# Shaping a nanobody against the phosphocarrier protein HPr

An aspartate sits on a helix of the phosphocarrier protein HPr from Cytobacillus praedii, where it hydrogen-bonds directly to the backbone of a nanobody loop. Around it lies a largely helical surface that mixes glutamines and charged residues with small hydrophobic patches. Every structure and outcome described here comes from a model's prediction, and none from an experiment.

The HPr target: MVEKDYRVIDSAGIHARPASLLVQVANQYNCDLDIMFNNRKANLKSIIGVMSLSIPLNSVIKISATGSDEKEAINALSDVILQQELGV

The starting nanobody, a VHH of 116 residues: QVQLVESGGGLVQPRGSLRLSCAASGFTVSDYMMSWYRQAPGKEREMVSTILILGGNTNYSDSVKGRFTISRDNAKNTVYLHMNSLKPEDTAVYYCNALSLYLNPWGQGTQVTVSS

The two are predicted to dock like this:
Amino acid sequence: MVEKDYRVIDSAGIHARPASLLVQVANQYNCDLDIMFNNRKANLKSIIGVMSLSIPLNSVIKISATGSDEKEAINALSDVILQQELGV
Amino acid sequence: QVQLVESGGGLVQPRGSLRLSCAASGFTVSDYMMSWYRQAPGKEREMVSTILILGGNTNYSDSVKGRFTISRDNAKNTVYLHMNSLKPEDTAVYYCNALSLYLNPWGQGTQVTVSS
Repeated sequence: MVEKDYRVIDSAGIHARPASLLVQVANQYNCDLDIMFNNRKANLKSIIGVMSLSIPLNSVIKISATGSDEKEAINALSDVILQQELGV
Repeated sequence: QVQLVESGGGLVQPRGSLRLSCAASGFTVSDYMMSWYRQAPGKEREMVSTILILGGNTNYSDSVKGRFTISRDNAKNTVYLHMNSLKPEDTAVYYCNALSLYLNPWGQGTQVTVSS
């Protein structure tokens, strides 16, 4: 299992468009992927699950990956979060 | 208008090599997560390789690790897939994809056929 925390810096939080991007990246990988906010957890491969967390600006989120490609998945998610300025 | 054009496919013997190219226009390849996918007849499209935006780190599916190499040439705005040690199981249409917050274009694909 590999985990990483981010502070959300996108002004709208993790709303529909950022959520869709994260879900699309997550679905490239075979491992189990979860996103956690405020002690609630959602499947990062589910757009409905991610949207239900209602993650606002300045939130701290945790992404966890478990499986054969867990490191690759975390690297890809970190890349898009940082480059697209969704979080730090 | 954004566009991706794949080329370099063809017929090759087992254990042979091919190099695929994906030329991009309307956007800069280094700003996107660039991926190669493939789809064999009767099968679902699968990820083959991805090159990440930051640092150019690369990922590969287990089926191609050690045999395929993805690279990016920013001056030519082009992504490559160098395929070595080809097997009949690698026969598929290979697609290039770019992913960002706002865009998710796909190319039309290039056929790779590995004869037995």

Residues are numbered sequentially along each chain, without an antibody numbering scheme. The aspartate is HPr's D79, and the loop that meets it is CDR2. The nanobody's CDR3 lies across the target's R17, P18, L21, Q24 and Q84, while its CDR1 and framework reach V25, Q28 and E72. Each variant makes a substitution in the running best, initially the starting design, and is compared with it.

## The CDR2 tip and the flanks of CDR3

L54I changes a CDR2 leucine whose backbone hydrogen-bonds to HPr's D79 and whose side chain rests against D79, L82 and Q83. Predicted binding is essentially unchanged, and leucine stays. Isoleucine keeps the hydrogen bond and the contacts with D79 and Q83, giving up only L82. A bond made by the backbone can survive a change of side chain, which probably explains the tolerance.

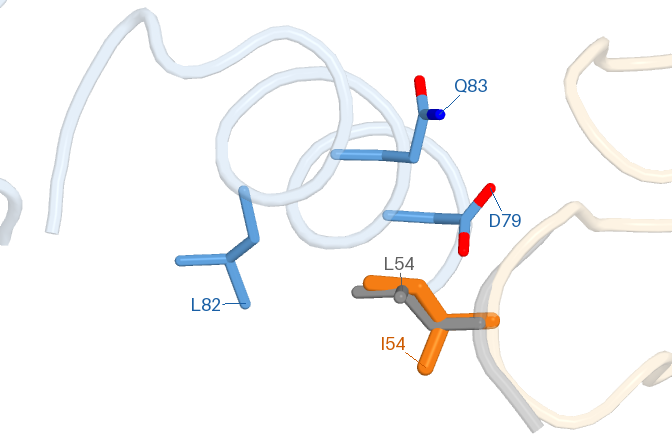
L54I beside HPr's D79, L82 and Q83, with the old side chain in gray, the new one in orange and target residues in blue. Only one of the repeated predictions is pictured each time, with dashes for its possible hydrogen bonds; the text follows the consensus of the predictions, so the two can differ.

In CDR3, S100R replaces a serine that only grazes the target's L21 and Q84. The substitution is predicted to diminish binding and is dropped. The model cannot place this variant reliably, so its contacts are unknown. A long, charged arginine may be too much to accommodate between the nanobody's L99 and L101, which both lie against the target.

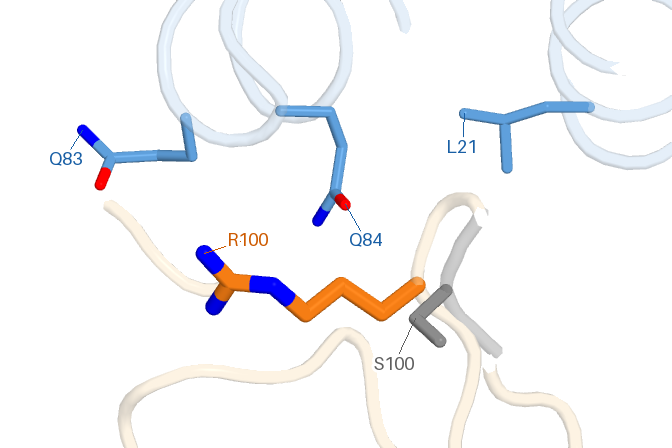
S100R with the target's L21, Q83 and Q84.

Further along CDR3, N104 hydrogen-bonds to HPr's Q24, and N104R exchanges it for arginine. This is predicted to diminish binding greatly, and no dependable binding arrangement emerges. Arginine can donate hydrogen bonds too, but its much longer reach plausibly overshoots a partner that asparagine meets at close range.

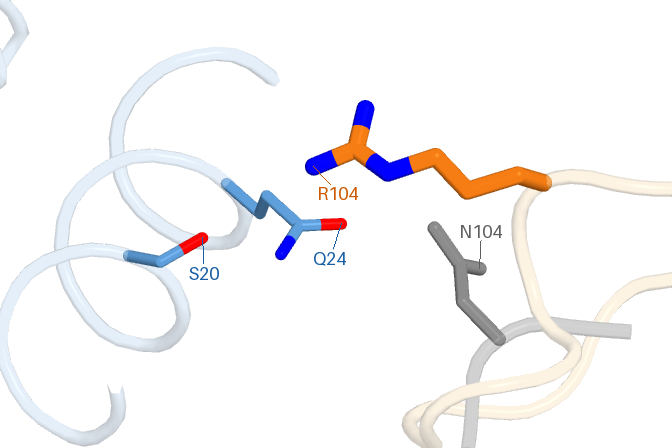
N104R laid onto the earlier design's pose, near the target's S20 and Q24.

L54M returns to the leucine that contacts HPr's D79, L82 and Q83. The variant is predicted to bind about as well as the running best, which remains the starting design. Like isoleucine, methionine preserves the backbone bond and the packing with D79 and Q83 while losing L82. Together, these variants suggest that the L82 contact contributes little.

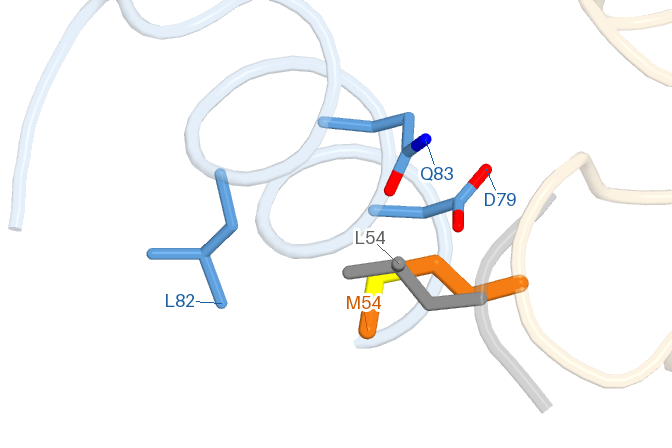
L54M next to HPr's D79, L82 and Q83.

## CDR3 against R17, P18 and L21

The nanobody's L101 nestles among the target's R17, P18, L21 and Q84, and its backbone hydrogen-bonds to Q84. L101Y puts a tyrosine there. Binding is predicted to diminish sharply, and the model finds no trustworthy placement for the variant. Proline, leucine and the aliphatic stretches of arginine and glutamine form a nonpolar seat that may be too tight for a rigid ring.

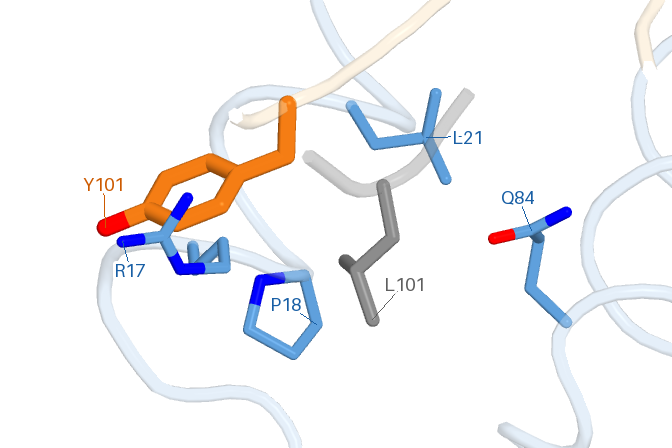
L101Y superimposed on the earlier design's pose, with HPr's R17, P18, L21 and Q84.

L101F offers the same seat, between HPr's R17, P18, L21 and Q84, a ring without the hydroxyl. It too is predicted to diminish binding severely, with an uncertain complex. Tyrosine's polar tip is therefore unlikely to be the whole problem, and the size or flatness of the ring is the better suspect.

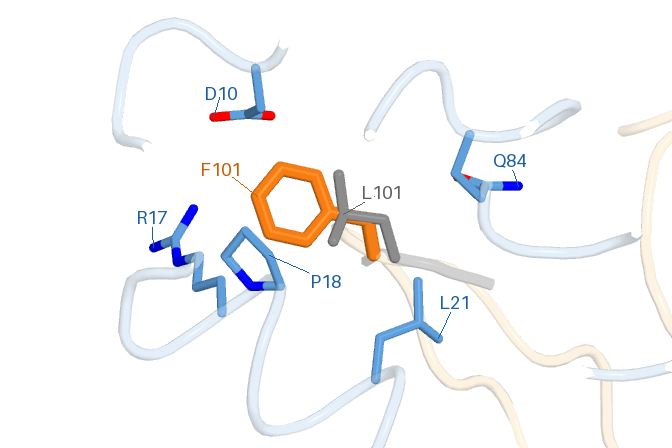
L101F among the target's D10, R17, P18, L21 and Q84.

L101I keeps the volume and hydrophobicity of the leucine in that seat but moves its branch point closer to the backbone. The change is predicted to diminish binding, though less than the rings do. Again the contacts cannot be read with confidence. The same swap is neutral at position 54, so the site around position 101 appears to be more sensitive to shape.

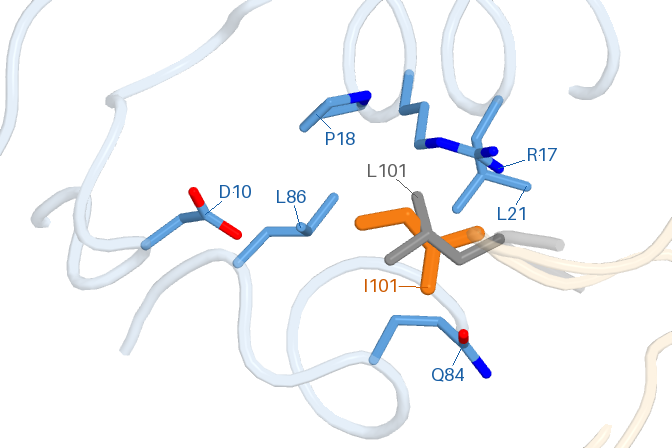
L101I with HPr's D10, R17, P18, L21, Q84 and L86.

## From Q28 and Y29 across to R17

T50I alters a CDR2 threonine that makes only glancing contact with the target's Q28. It is predicted to diminish binding substantially, leaving the variant's position on HPr unresolved. So faint a contact does not explain so large an effect. One possibility is that the bulkier isoleucine, lacking a hydroxyl, crowds the polar surroundings of Q28.

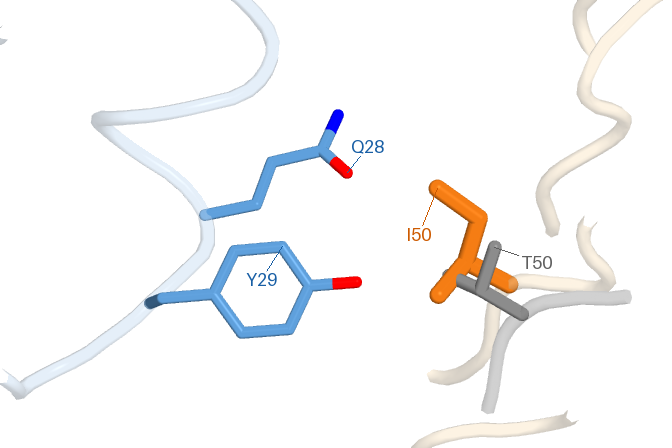
T50I near the target's Q28 and Y29.

Y102F removes the hydroxyl from a CDR3 tyrosine that leans on HPr's R17. Predicted binding diminishes, and the modelled complex becomes unreliable. Tyrosine shows no hydrogen bond to the target here, so the contacts offer no clear reason. Its hydroxyl may favor the interaction between ring and arginine, or simply suit a position near solvent.

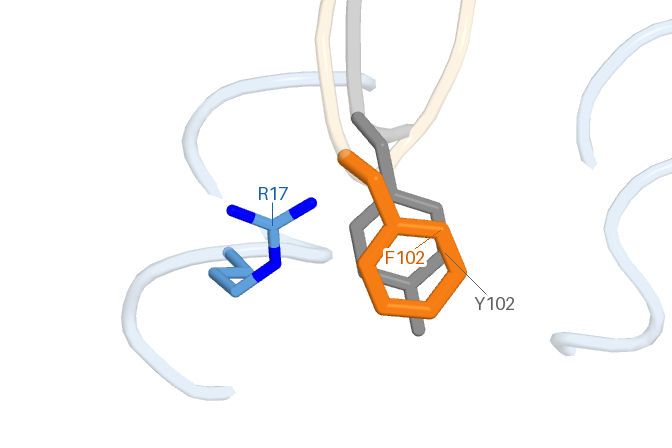
Y102F beside HPr's R17.

L101E brings a negative charge to the leucine position bordered by the target's R17, P18, L21 and Q84. The prediction is greatly diminished binding, with no settled geometry to inspect. Although R17 could in principle pair with glutamate, burying a carboxylate against P18 and L21 would carry a heavy desolvation cost. The variants at this position together point to a need for both nonpolar character and leucine's shape.

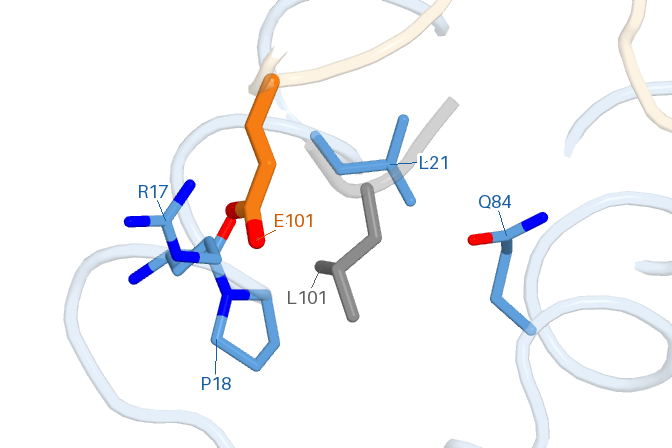
L101E overlaid on the earlier design's pose, amid the target's R17, P18, L21 and Q84.

N59F replaces a CDR2 asparagine that hydrogen-bonds to HPr's Y29 and lies against E72. This variant is predicted to diminish binding, so the starting design is still the running best. Its docking is too uncertain to describe. Phenylalanine cannot reproduce the amide's hydrogen bond, and it would set a large nonpolar ring beside an acidic target residue.

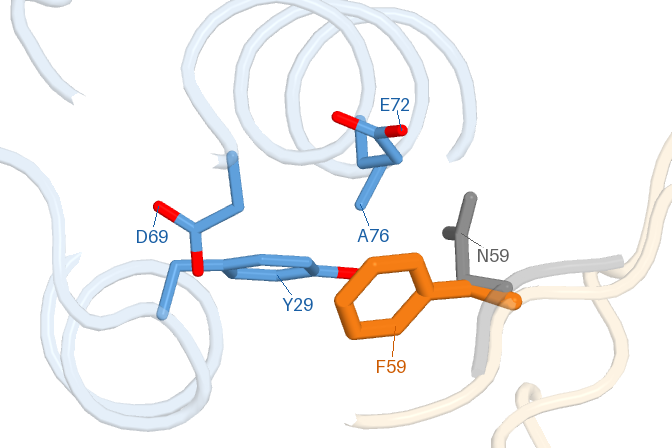
N59F with HPr's Y29, D69, E72 and A76.

## The central face, from L21 to Q28

S100N revisits the CDR3 serine that skims the target's L21 and Q84. The substitution is predicted to boost binding, and the variant becomes the running best. Asparagine touches the same residues just as lightly, so new contacts at this position do not account for the gain. A compact polar side chain may help CDR3 hold its binding shape without the bulk and charge of arginine.

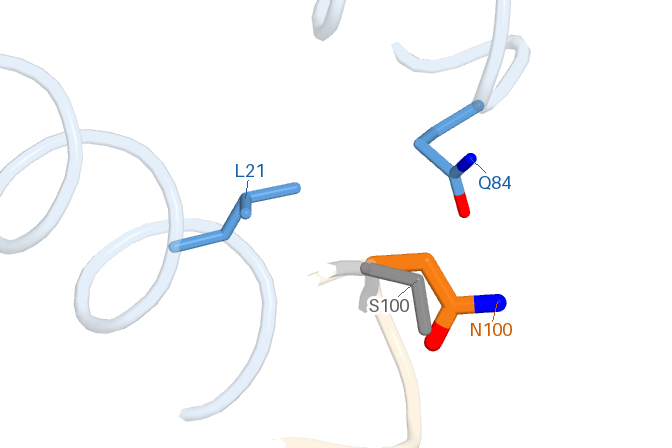
S100N near the target's L21 and Q84.

On top of S100N, S35N lengthens a CDR1 serine that scarcely reaches HPr's Q28. It is predicted to boost binding greatly and is carried forward in the new running best. N35 now hydrogen-bonds to Q28, which is also a partner of the nanobody's framework residue Y37. The amide likely spans a gap that serine is too short to bridge. Elsewhere, the nanobody's M33 loses contact with the target's V80, and its L54 side chain no longer rests on D79, but the new bond appears to outweigh these losses.

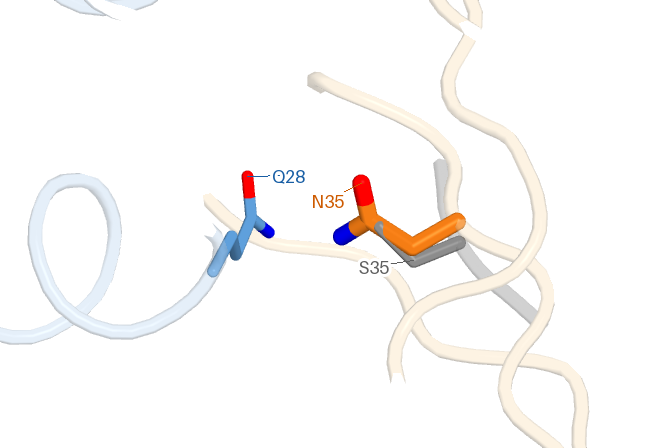
S35N facing HPr's Q28.

L52H changes a CDR2 leucine that covers the target's N75, A76 and D79. Against the running best, it is predicted to diminish binding drastically, and the model no longer settles on a convincing complex. Leucine probably fits the shallow patch over the small A76 better than a flat, polar imidazole does. A poor fit here could also disturb the neighboring backbone bonds to D79.

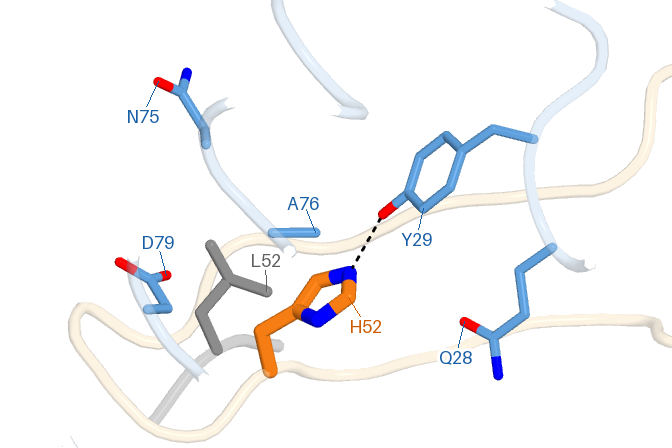
L52H with the target's Q28, Y29, N75, A76 and D79.

N104H places histidine where asparagine hydrogen-bonds to HPr's Q24. Here too, binding is predicted to diminish steeply, and the substitution is discarded. Histidine keeps a hydrogen bond to Q24 and even adds packing against it, but the nanobody's framework residue M47 loses its contacts with the target's Q28 and Y29. As with arginine, extra size may be the trouble, in this case shifting how the nanobody sits. A substitution can look good locally while costing contacts some distance away.

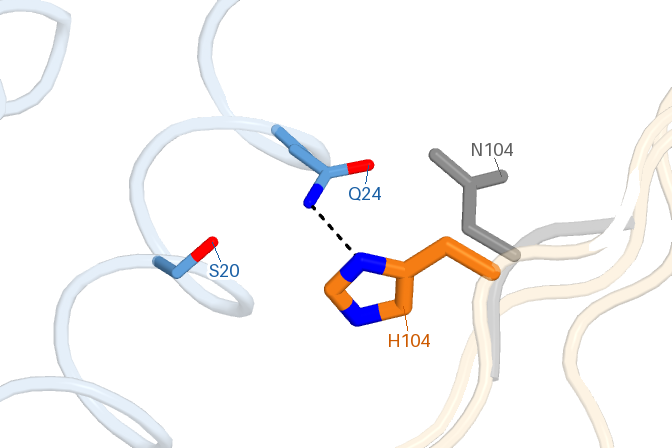
N104H beside HPr's S20 and Q24.

N100G strips the side chain from the CDR3 asparagine that lightly brushes the target's L21 and Q84. Glycine is predicted to diminish binding, so asparagine stays. The local contacts remain faint, but others rearrange. The backbone of the nanobody's D31 gains a hydrogen bond to HPr's Q84, and M33 regains V80. Meanwhile M47 loses the target's Y29, N59 loses its bond to the backbone of E72, and the framework's K65 loses its salt bridge with E72. A more flexible CDR3 may let the nanobody tilt, consistent with a role for position 100 in shaping the loop.

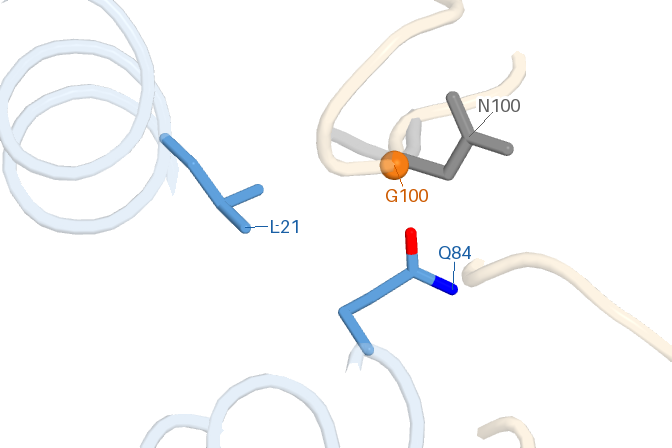
N100G with the target's L21 and Q84.

M33L swaps a CDR1 methionine lying against HPr's V25 and A76 for a shorter, branched side chain. Predicted binding holds about level, and methionine is retained. Leucine only skirts the target's V25, Q28 and V80. The nanobody's L54 recovers its packing with D79 while M47 loses Y29, so small gains and losses may cancel.

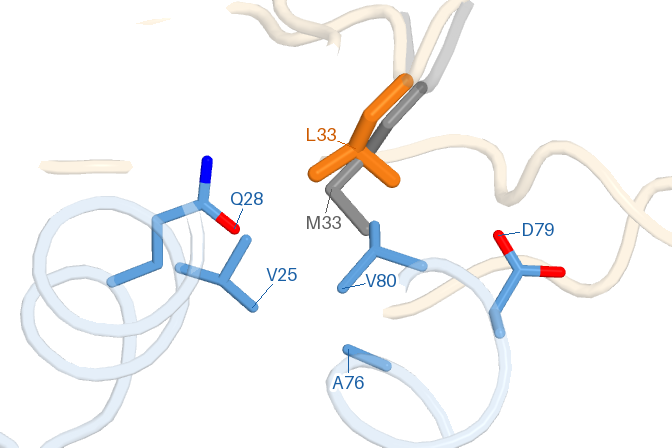
M33L among HPr's V25, Q28, A76, D79 and V80.

## The whole interface

The best design overall is S35N/S100N. It has a confidently modelled interface and is predicted to bind far better than the starting nanobody.

Its sequence: QVQLVESGGGLVQPRGSLRLSCAASGFTVSDYMMNWYRQAPGKEREMVSTILILGGNTNYSDSVKGRFTISRDNAKNTVYLHMNSLKPEDTAVYYCNALNLYLNPWGQGTQVTVSS

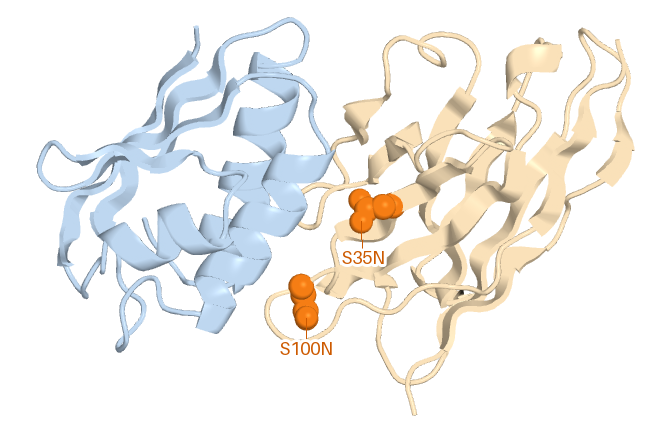
The final complex, with HPr in pale blue, the nanobody in pale orange and the side chains that differ from the start as orange spheres.

Against this face of HPr, the predictions favor compact polar side chains matched in length to their partners. The binder's N35 and Y37 hydrogen-bond to the target's Q28, N104 to Q24, and N59 to Y29 and the backbone of E72, with K65 adding a salt bridge to E72. Asparagine is also preferred at binder position 100, apparently for an indirect reason, as are threonine at 50 and tyrosine at 102.

For the nonpolar contacts, the predictions favor leucine at binder position 101, against HPr's R17, P18 and L21, and at 52, over A76. The backbone of binder residues 53 and 54 anchors the target's D79, and the side chains at 54 and 33 tolerate the similar hydrophobic replacements tried. The changes to avoid are rings, a negative charge or altered branching at 101, larger side chains at 104, arginine or glycine at 100, histidine at 52, and nonpolar replacements for the polar groups at 50, 59 and 102.